Biochemist: A helical tyrosine stands out at this site on a bacterial nucleotidyltransferase domain-containing protein. The binder is an antibody Fv.

Target: MAKRDAGYAMFRAKPGGLMTLEEKTALDELKRVLQERCGATSVVVYGSKARGDDSPDSDIDVMVVLEDYTPQIESAVDEAVYEINLAHDCLISVVIFGRQELEEGPLGESPLYKRILAEGVPV

Starting design: VH: EVQLVESGGGVVQPGGSLRLSCAASGFDLNDYFMSWIRQAPGKGLEWVSGIERFATKKYYRDSVKGRFTISRDNSRKTLYLQMNSLRAEDTAVYYCARGPVWADPDDLESYWGQGTTVTVSS VL: DIVMTQTPLSLPVTPGEPASISCRSNQDLVDDDGNNLLEWYLQKPGQSPRLLIYKASDRASGVPDRFSGSGAGTDFTLRISRVEAEDVGVYYCMQILETPRTFGQGTKVDIK

Backbone model:
Amino acid sequence: MAKRDAGYAMFRAKPGGLMTLEEKTALDELKRVLQERCGATSVVVYGSKARGDDSPDSDIDVMVVLEDYTPQIESAVDEAVYEINLAHDCLISVVIFGRQELEEGPLGESPLYKRILAEGVPV
Amino acid sequence: EVQLVESGGGVVQPGGSLRLSCAASGFDLNDYFMSWIRQAPGKGLEWVSGIERFATKKYYRDSVKGRFTISRDNSRKTLYLQMNSLRAEDTAVYYCARGPVWADPDDLESYWGQGTTVTVSS
Amino acid sequence: DIVMTQTPLSLPVTPGEPASISCRSNQDLVDDDGNNLLEWYLQKPGQSPRLLIYKASDRASGVPDRFSGSGAGTDFTLRISRVEAEDVGVYYCMQILETPRTFGQGTKVDIK
Repeated sequence: MAKRDAGYAMFRAKPGGLMTLEEKTALDELKRVLQERCGATSVVVYGSKARGDDSPDSDIDVMVVLEDYTPQIESAVDEAVYEINLAHDCLISVVIFGRQELEEGPLGESPLYKRILAEGVPV
Repeated sequence: EVQLVESGGGVVQPGGSLRLSCAASGFDLNDYFMSWIRQAPGKGLEWVSGIERFATKKYYRDSVKGRFTISRDNSRKTLYLQMNSLRAEDTAVYYCARGPVWADPDDLESYWGQGTTVTVSS
Repeated sequence: DIVMTQTPLSLPVTPGEPASISCRSNQDLVDDDGNNLLEWYLQKPGQSPRLLIYKASDRASGVPDRFSGSGAGTDFTLRISRVEAEDVGVYYCMQILETPRTFGQGTKVDIK
């Protein structure tokens, strides 16, 4: 069985067809906040919004990679997501990984992470 | 306005070391697969090493494994190639490259630097 | 490692005439989604390589319509419908299915 571990090219949501301007603005603001206050090294859209096969009701699925993964930083990420969702009337859902966890643990080989590697679009 | 600029090439004796740098602008290095690709004088292109997006999984062609180390420093926006135990056959122009983003209509282009020359000569 | 074999290695051309370059791999380049993970590059004299074709058949940004890619699996072709003087250079195919990523040997296209 052939393996896909070669640094796959990214899939990105089509302009204007799948995310509203408000959703894109919310994602840009979220990225800025997470980088500045939480030490995020990557903020990446995945799932139906990244593939372009979403419905209007679809969540915006986002992976956040943190340099330092602590309960305090996790809480700060969750609070930022809540505030952004409220301010922009969006449905952003996050999954949070530590960078070391992806490099050295079983999550780096998980089906979810591999799908994000293949289809994830950086904010 | 994605740009990649390589530096750090030079002349070195066999067994010597060099560190190549690739200054990146217009994008976040953590978010893309990045490669070093080389071209010996009068020869074709040869992929040397790559580093995965999001994490630091690293890949090497067999002929450089154990001698070369790819790395990135996102705060300095720089990709590195540490080259140790250099051999005459490592003589080449070395390019830093980011591949195309196929699903992005605004980024259907690969980005390469202009290259930096490494000469390994006794 | 996936071996990529290009033919011909040297291709003298007359402006206005068509040209074709073949690239063959020793393994199937199709991913789980049915995409052929093959790219074509042009390196003009004195320049860095430039992407022409990705996914075997899709043109990159700014690449003229005279360039087209075809093929699937292990057998791929780059076609130039009407060669222009600016098309001179070395053409490479590259697979991105696996690491190490590997190039063909290159095809030097030159004006007669």

Structural biologist: That is Y113. Every structure and binding outcome here is computed, not measured. H: and L: mark the antibody's heavy and light chains, numbered sequentially, and target residues have no prefix.

Biochemist: H:E52 rests against L117, and L:R101 hydrogen-bonds to the A6 backbone. Does H:E52->D + L:R101->Y disrupt association?

Structural biologist: Yes, predicted association is severely disrupted, and no reliable pose emerges. The shorter acid may not reach, or the arginine's bond may be missed.

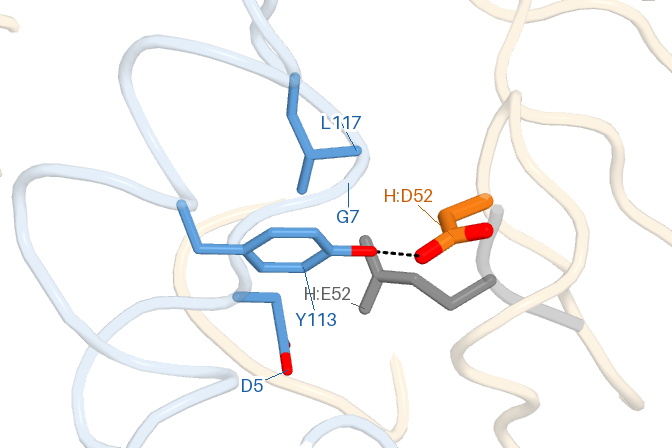
H:E52->D near Y113 and L117, with the old side chain gray, the new one orange and target residues blue. Here and below, any dashes link polar atoms that lie close in one sampled model; the text counts only contacts that most of the models share.

Biochemist: In CDR-H1, H:D31 hydrogen-bonds to S42 and touches P122, while H:Y59 in CDR-H2 has no lasting contact. What does H:D31->I + H:Y59->K do to the complex's strength?

Structural biologist: It greatly weakens the modelled complex. H:K59 gains a salt bridge to D5, but the pose moves and H:I31 keeps only P122. Isoleucine's side chain cannot hydrogen-bond, which probably contributes.

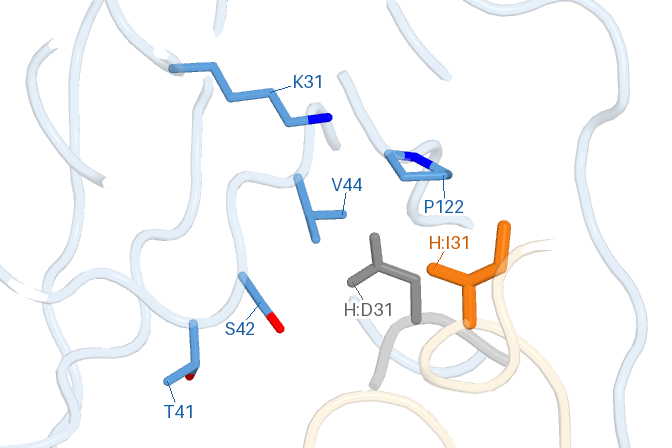
H:D31->I near S42 and P122.

Biochemist: H:E52 and H:R53 touch L117. H:R53 also bonds to the L117 and G120 backbones, and H:A103 pairs backbones with M10. Good or bad for binding: H:E52->Q + H:R53->P + H:A103->G?

Structural biologist: Very bad, by prediction, with no dependable pose. Proline cannot donate those hydrogen bonds and may distort CDR-H2, though any of the three could be responsible.

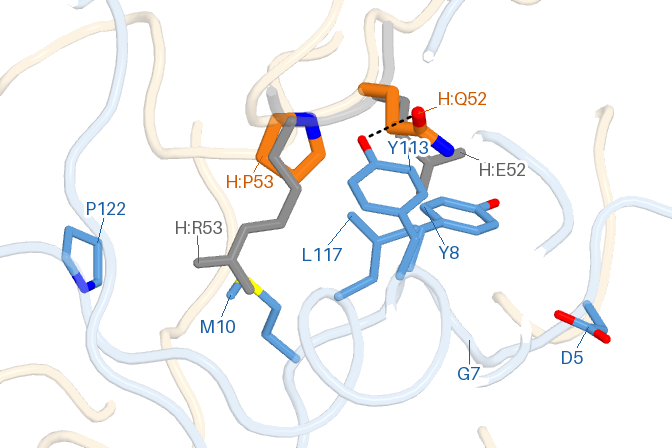
H:E52->Q + H:R53->P near Y113 and L117.

Biochemist: H:T56 hydrogen-bonds to E103, and H:K57 grazes E109. Weaker or stronger with H:T56->W + H:K57->N?

Structural biologist: Stronger in the prediction, so this becomes the working design. In a shifted pose, H:W56 lies against T41 and R99, H:N57 bonds to the E103 backbone, and H:A55 meets L102 and E103. CDR-H2 seems to benefit from covering more surface.

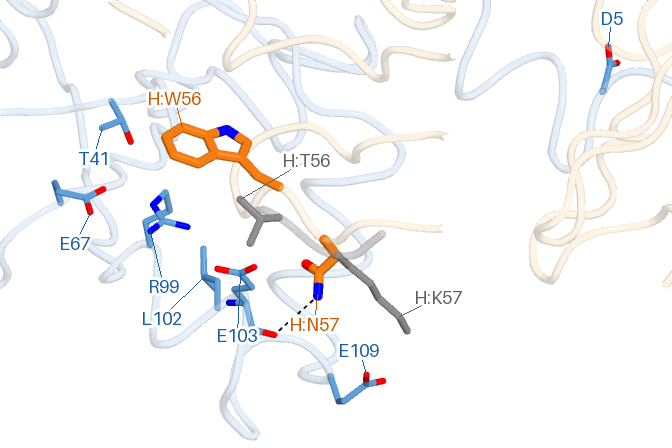
H:T56->W + H:K57->N near T41, R99 and E103.

Biochemist: H:F54 nestles among S42, V44, M63, Y113 and L117. H:P105 skims K14, P15 and G16, and L:D58 has no stable contact. With H:F54->S + H:P105->W + L:D58->S, would the binder hold on more firmly?

Structural biologist: No, it is expected to hold far less firmly, and its placement is uncertain. A small polar serine would probably leave the phenylalanine's largely hydrophobic patch unfilled.

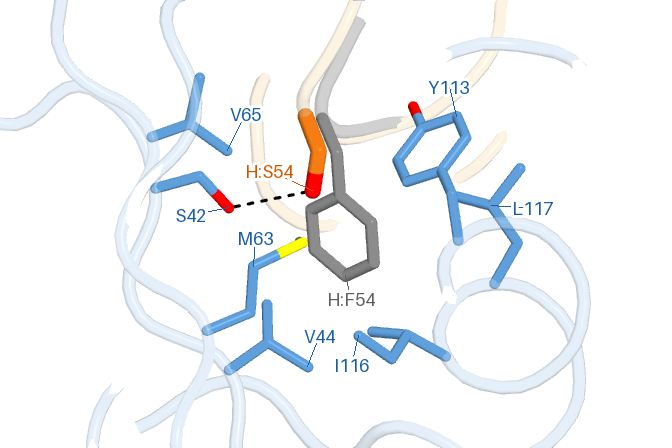
H:F54->S near V44, M63 and Y113.

Biochemist: In CDR-H3, H:V101 brushes G120 and H:D104 touches V121, while L:D58 remains unengaged. Does H:V101->F + H:D104->L + L:D58->S disrupt association?

Structural biologist: Yes, modelled association suffers. H:F101 reaches V121 and P122, and H:L104 reaches P15, but H:W56 loses T41 and H:N57 its bond to E103. Those losses may outweigh the new packing.

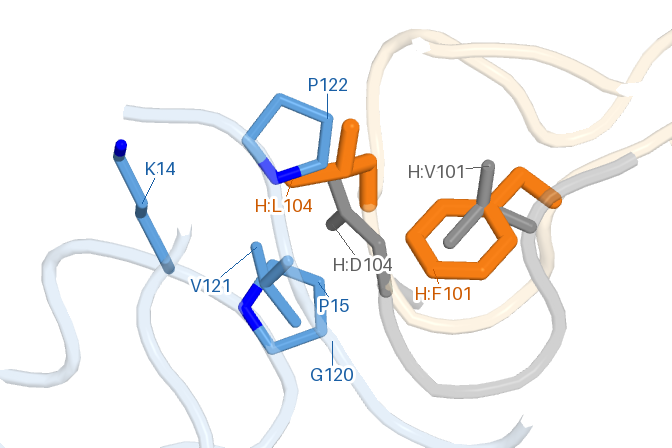
H:V101->F + H:D104->L near P15, V121 and P122.

Biochemist: H:R53 bonds to L117 and G120, and H:N57 to E103. H:A55 touches L102 and E103, with its backbone bonded to R99. What does H:R53->Y + H:A55->D + H:N57->R do to the complex?

Structural biologist: It sharply weakens predicted binding, leaving no trustworthy pose. Removing H:R53 and placing an acid beside E103 are both plausible causes.

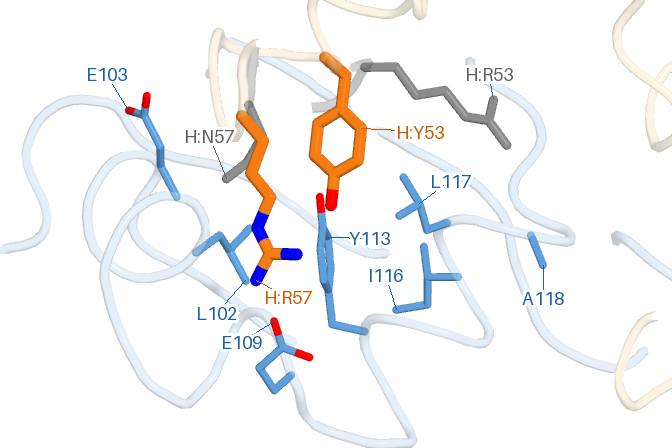
H:R53->Y + H:N57->R near E103 and L117.

Biochemist: H:A55 and H:N57 still hold E103, and H:P105 still skims the P15 stretch. Good or bad: H:A55->S + H:N57->K + H:P105->W?

Structural biologist: Good for predicted binding, and this variant becomes the working design. The pose adjusts, and H:W105 spreads over P15, G16, M19, V45 and V121, a mostly nonpolar surface that should suit an indole. H:K57 forms a salt bridge with E109, while H:E52 and the backbones of H:R53 and H:S55 bond to Y113. No single substitution can take the credit.

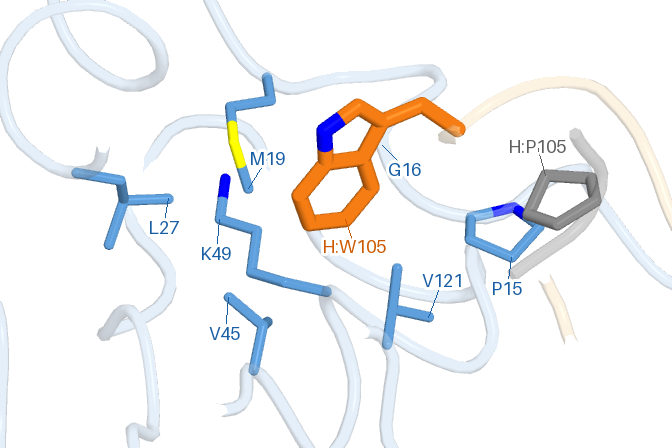
H:P105->W near M19, V45 and V121.

Biochemist: H:Y32 leans on P122, and H:W56 on T41 and R99. Weaker or stronger with H:Y32->M + H:W56->Q?

Structural biologist: Much weaker, as computed. H:Q56 engages E103, but H:M32 finds no steady partner, and the displaced binder loses the H:D31 bond to S42 and the H:E52 bond to Y113. One or both rings may brace the pose.

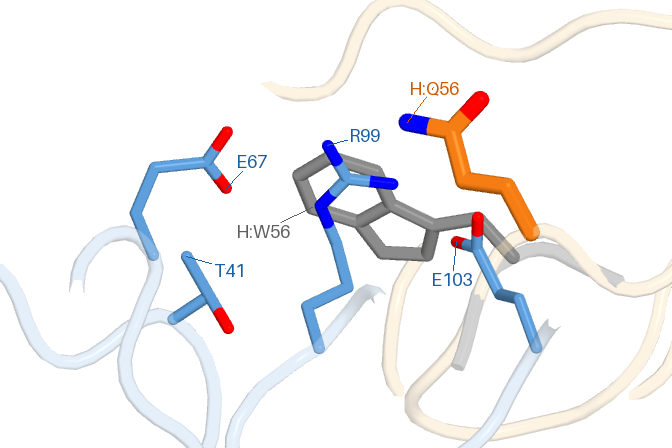
H:W56->Q near T41, R99 and E103.

Biochemist: H:R53 bonds to Y113, L117 and G120, and H:W105 covers the M19 patch. Would H:R53->Y + H:W105->T give a firmer hold?

Structural biologist: No, the predicted hold is looser. In an altered pose, H:Y53 contacts Y8, A9 and L117, H:T105 makes no lasting contact, and H:D31 loses S42. Threonine is probably too small to cover the patch.

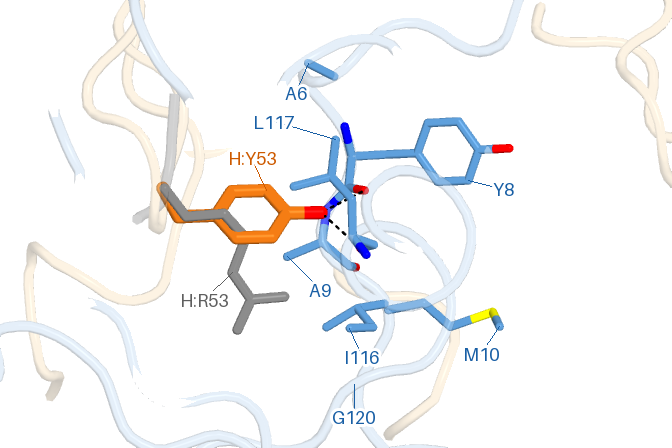
H:R53->Y near Y8, A9 and L117.

Biochemist: H:D28 has no regular partner, whereas H:D31 holds S42 and P122. Does H:D28->E + H:D31->I disrupt association?

Structural biologist: Yes, drastically in the prediction, with no convincing pose. Losing the S42 hydrogen bond is again a suspect.

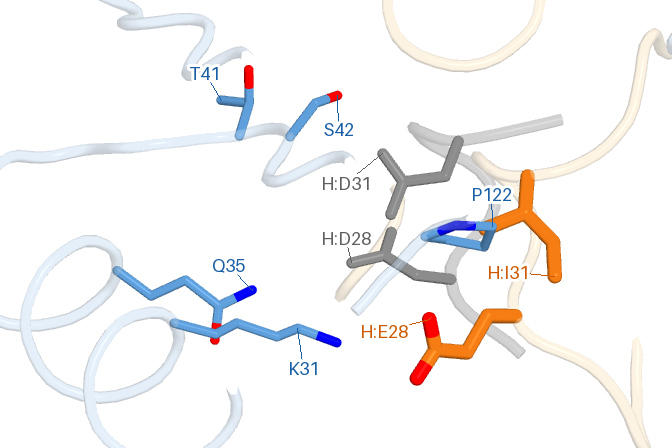
H:D28->E + H:D31->I near K31, S42 and P122.

Biochemist: H:R53 keeps its bonds around L117, H:K57 touches E103 and pairs with E109, and H:D106 is unengaged. What does H:R53->Y + H:K57->N + H:D106->I do to the complex's strength?

Structural biologist: It is predicted to weaken it greatly, and the pose is unresolved. Asparagine was acceptable at H:57 earlier, so I suspect the loss of H:R53, although the salt bridge may matter too.

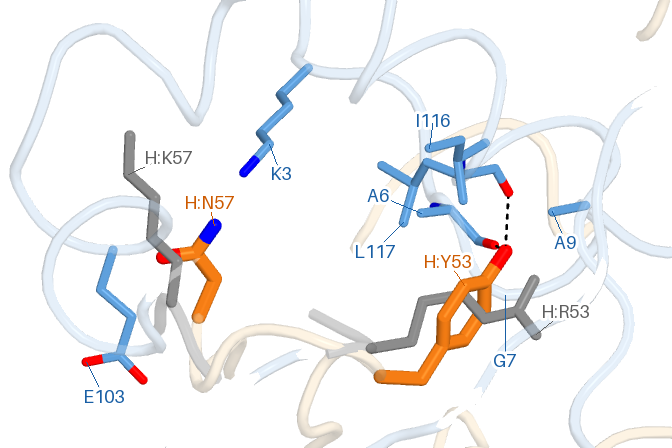
H:R53->Y + H:K57->N near E103 and L117.

Biochemist: H:K58 forms a salt bridge with E103, and H:W102 just reaches V121. Good or bad: H:K58->R + H:W102->M?

Structural biologist: Bad for modelled binding. H:M102 meets P15, but H:R58 has no steady contact and H:E52 loses Y113 as the pose moves. Keeping the positive charge apparently does not guarantee the bridge.

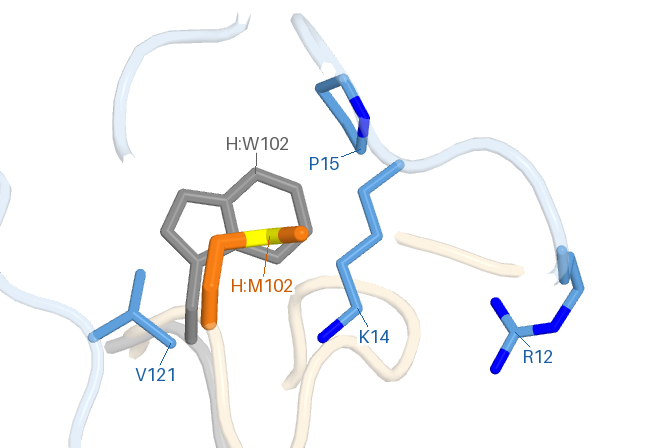
H:W102->M near P15 and V121.

Biochemist: H:W102 only grazes V121, as L:D33 does R115. Weaker or stronger with H:W102->I + L:D33->S?

Structural biologist: Neither, by prediction, so the working design stays. The pose shifts, H:I102 brushes A9 through R12, and L:S33 is unengaged. Neither original side chain seems essential.

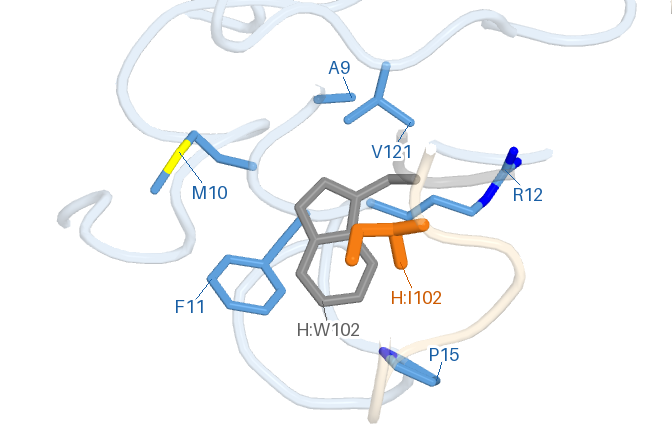
H:W102->I near M10, F11 and V121.

Biochemist: Neither H:F33 nor H:P100 consistently touches the target. With H:F33->W + H:P100->F, would the binder hold on more firmly?

Structural biologist: Yes, more firmly in the model, making this the working design. Neither new ring makes steady contact. The pose changes so that H:V101 gains V121, while H:F54 loses I116 and H:K57 loses E103. The contacts don't explain the gain, which may come from reshaped loops.

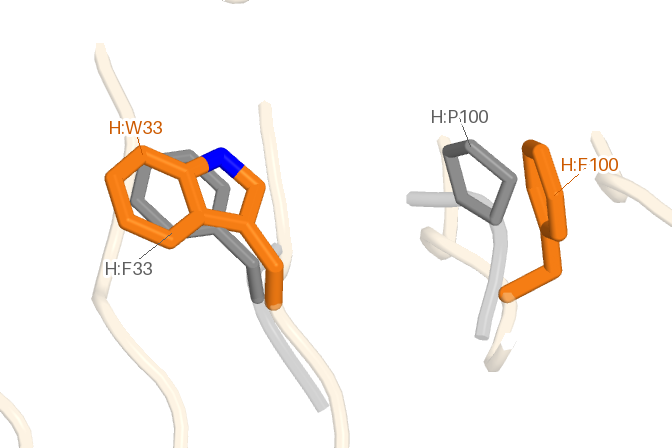
H:F33->W + H:P100->F, with no target residue close enough to draw.

Biochemist: H:D31 still holds S42 and P122, and H:D104 lightly touches M10. Does H:D31->I + H:D104->A disrupt association?

Structural biologist: Yes, computed association is disrupted. H:I31 keeps only P122, H:A104 skims K14, P15 and A50, and H:Y32, H:F54 and H:S55 lose some packing. Every variant with H:I31 fares worse, which suggests the S42 bond matters, though that substitution never comes alone.

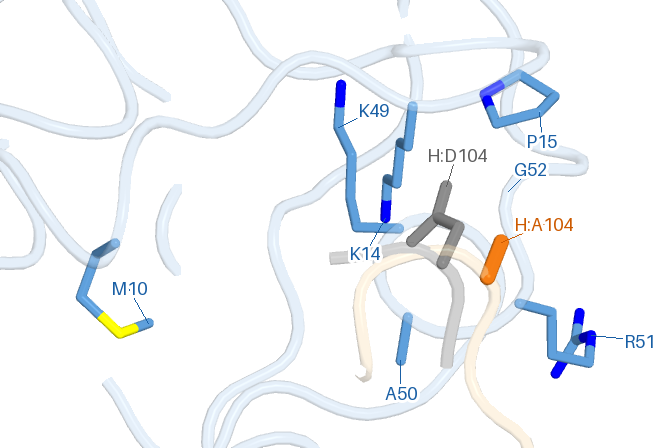
H:D104->A near K14, P15 and A50.

Biochemist: H:E52 bonds to Y113 and touches L117, and H:W105 covers M19, V45 and V121. What does H:E52->V + H:W105->V do to the complex?

Structural biologist: It weakens the predicted complex greatly. H:V52 retains L117, but H:V105 merely brushes A13. Positions H:52 to H:54 let go of Y113, and H:D31 of S42. Valine probably lacks the polarity for one position and the reach for the other.

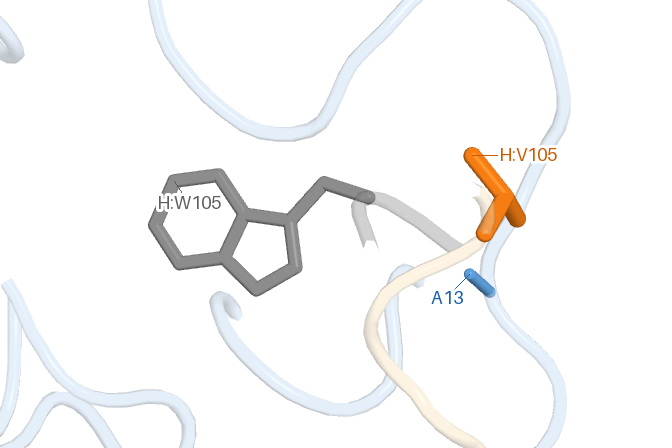
H:W105->V near A13.

Biochemist: Which design comes out best?

Structural biologist: The one carrying H:F33->W + H:A55->S + H:T56->W + H:P100->F + H:P105->W, with H:K57 restored. It is predicted to bind far better than the start, through a confidently modelled interface.

Its sequence: VH: EVQLVESGGGVVQPGGSLRLSCAASGFDLNDYWMSWIRQAPGKGLEWVSGIERFSWKKYYRDSVKGRFTISRDNSRKTLYLQMNSLRAEDTAVYYCARGFVWADWDDLESYWGQGTTVTVSS VL: DIVMTQTPLSLPVTPGEPASISCRSNQDLVDDDGNNLLEWYLQKPGQSPRLLIYKASDRASGVPDRFSGSGAGTDFTLRISRVEAEDVGVYYCMQILETPRTFGQGTKVDIK

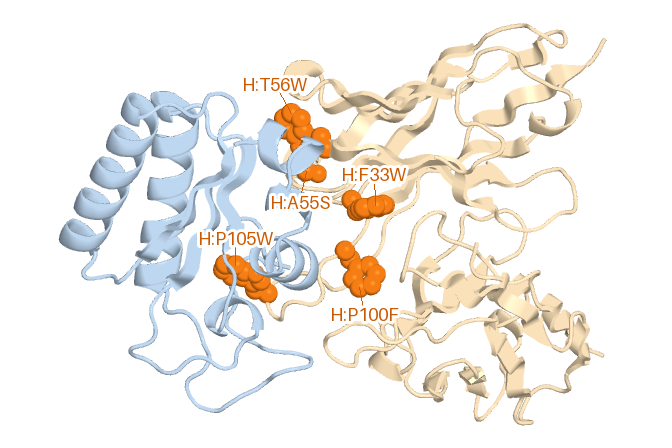
The final complex, with the target pale blue, the binder pale orange and side chains differing from the start as orange spheres.

Biochemist: So what does this target want from a binder?

Structural biologist: The predictions favor a heavy-chain interface with large aromatics on separate patches: H:F54 on V44, M63, Y113 and L117, H:W56 on T41 and R99, and H:W105 on M19, V45 and V121.

Around them they favor matched polar partners. The acids H:D31 and H:E52 accept hydrogen bonds from S42 and Y113, H:R53 donates to the L117 and G120 backbones, and H:K57 and H:K58 pair with E109 and E103. A small residue at H:55 fits against L102 and E103, and the H:W33 and H:F100 pair seems to help indirectly.

They argue against shrinking the three contacting aromatics, replacing H:R53, or making H:31 or H:52 hydrophobic. Because the substitutions come in groups, each preference remains an inference.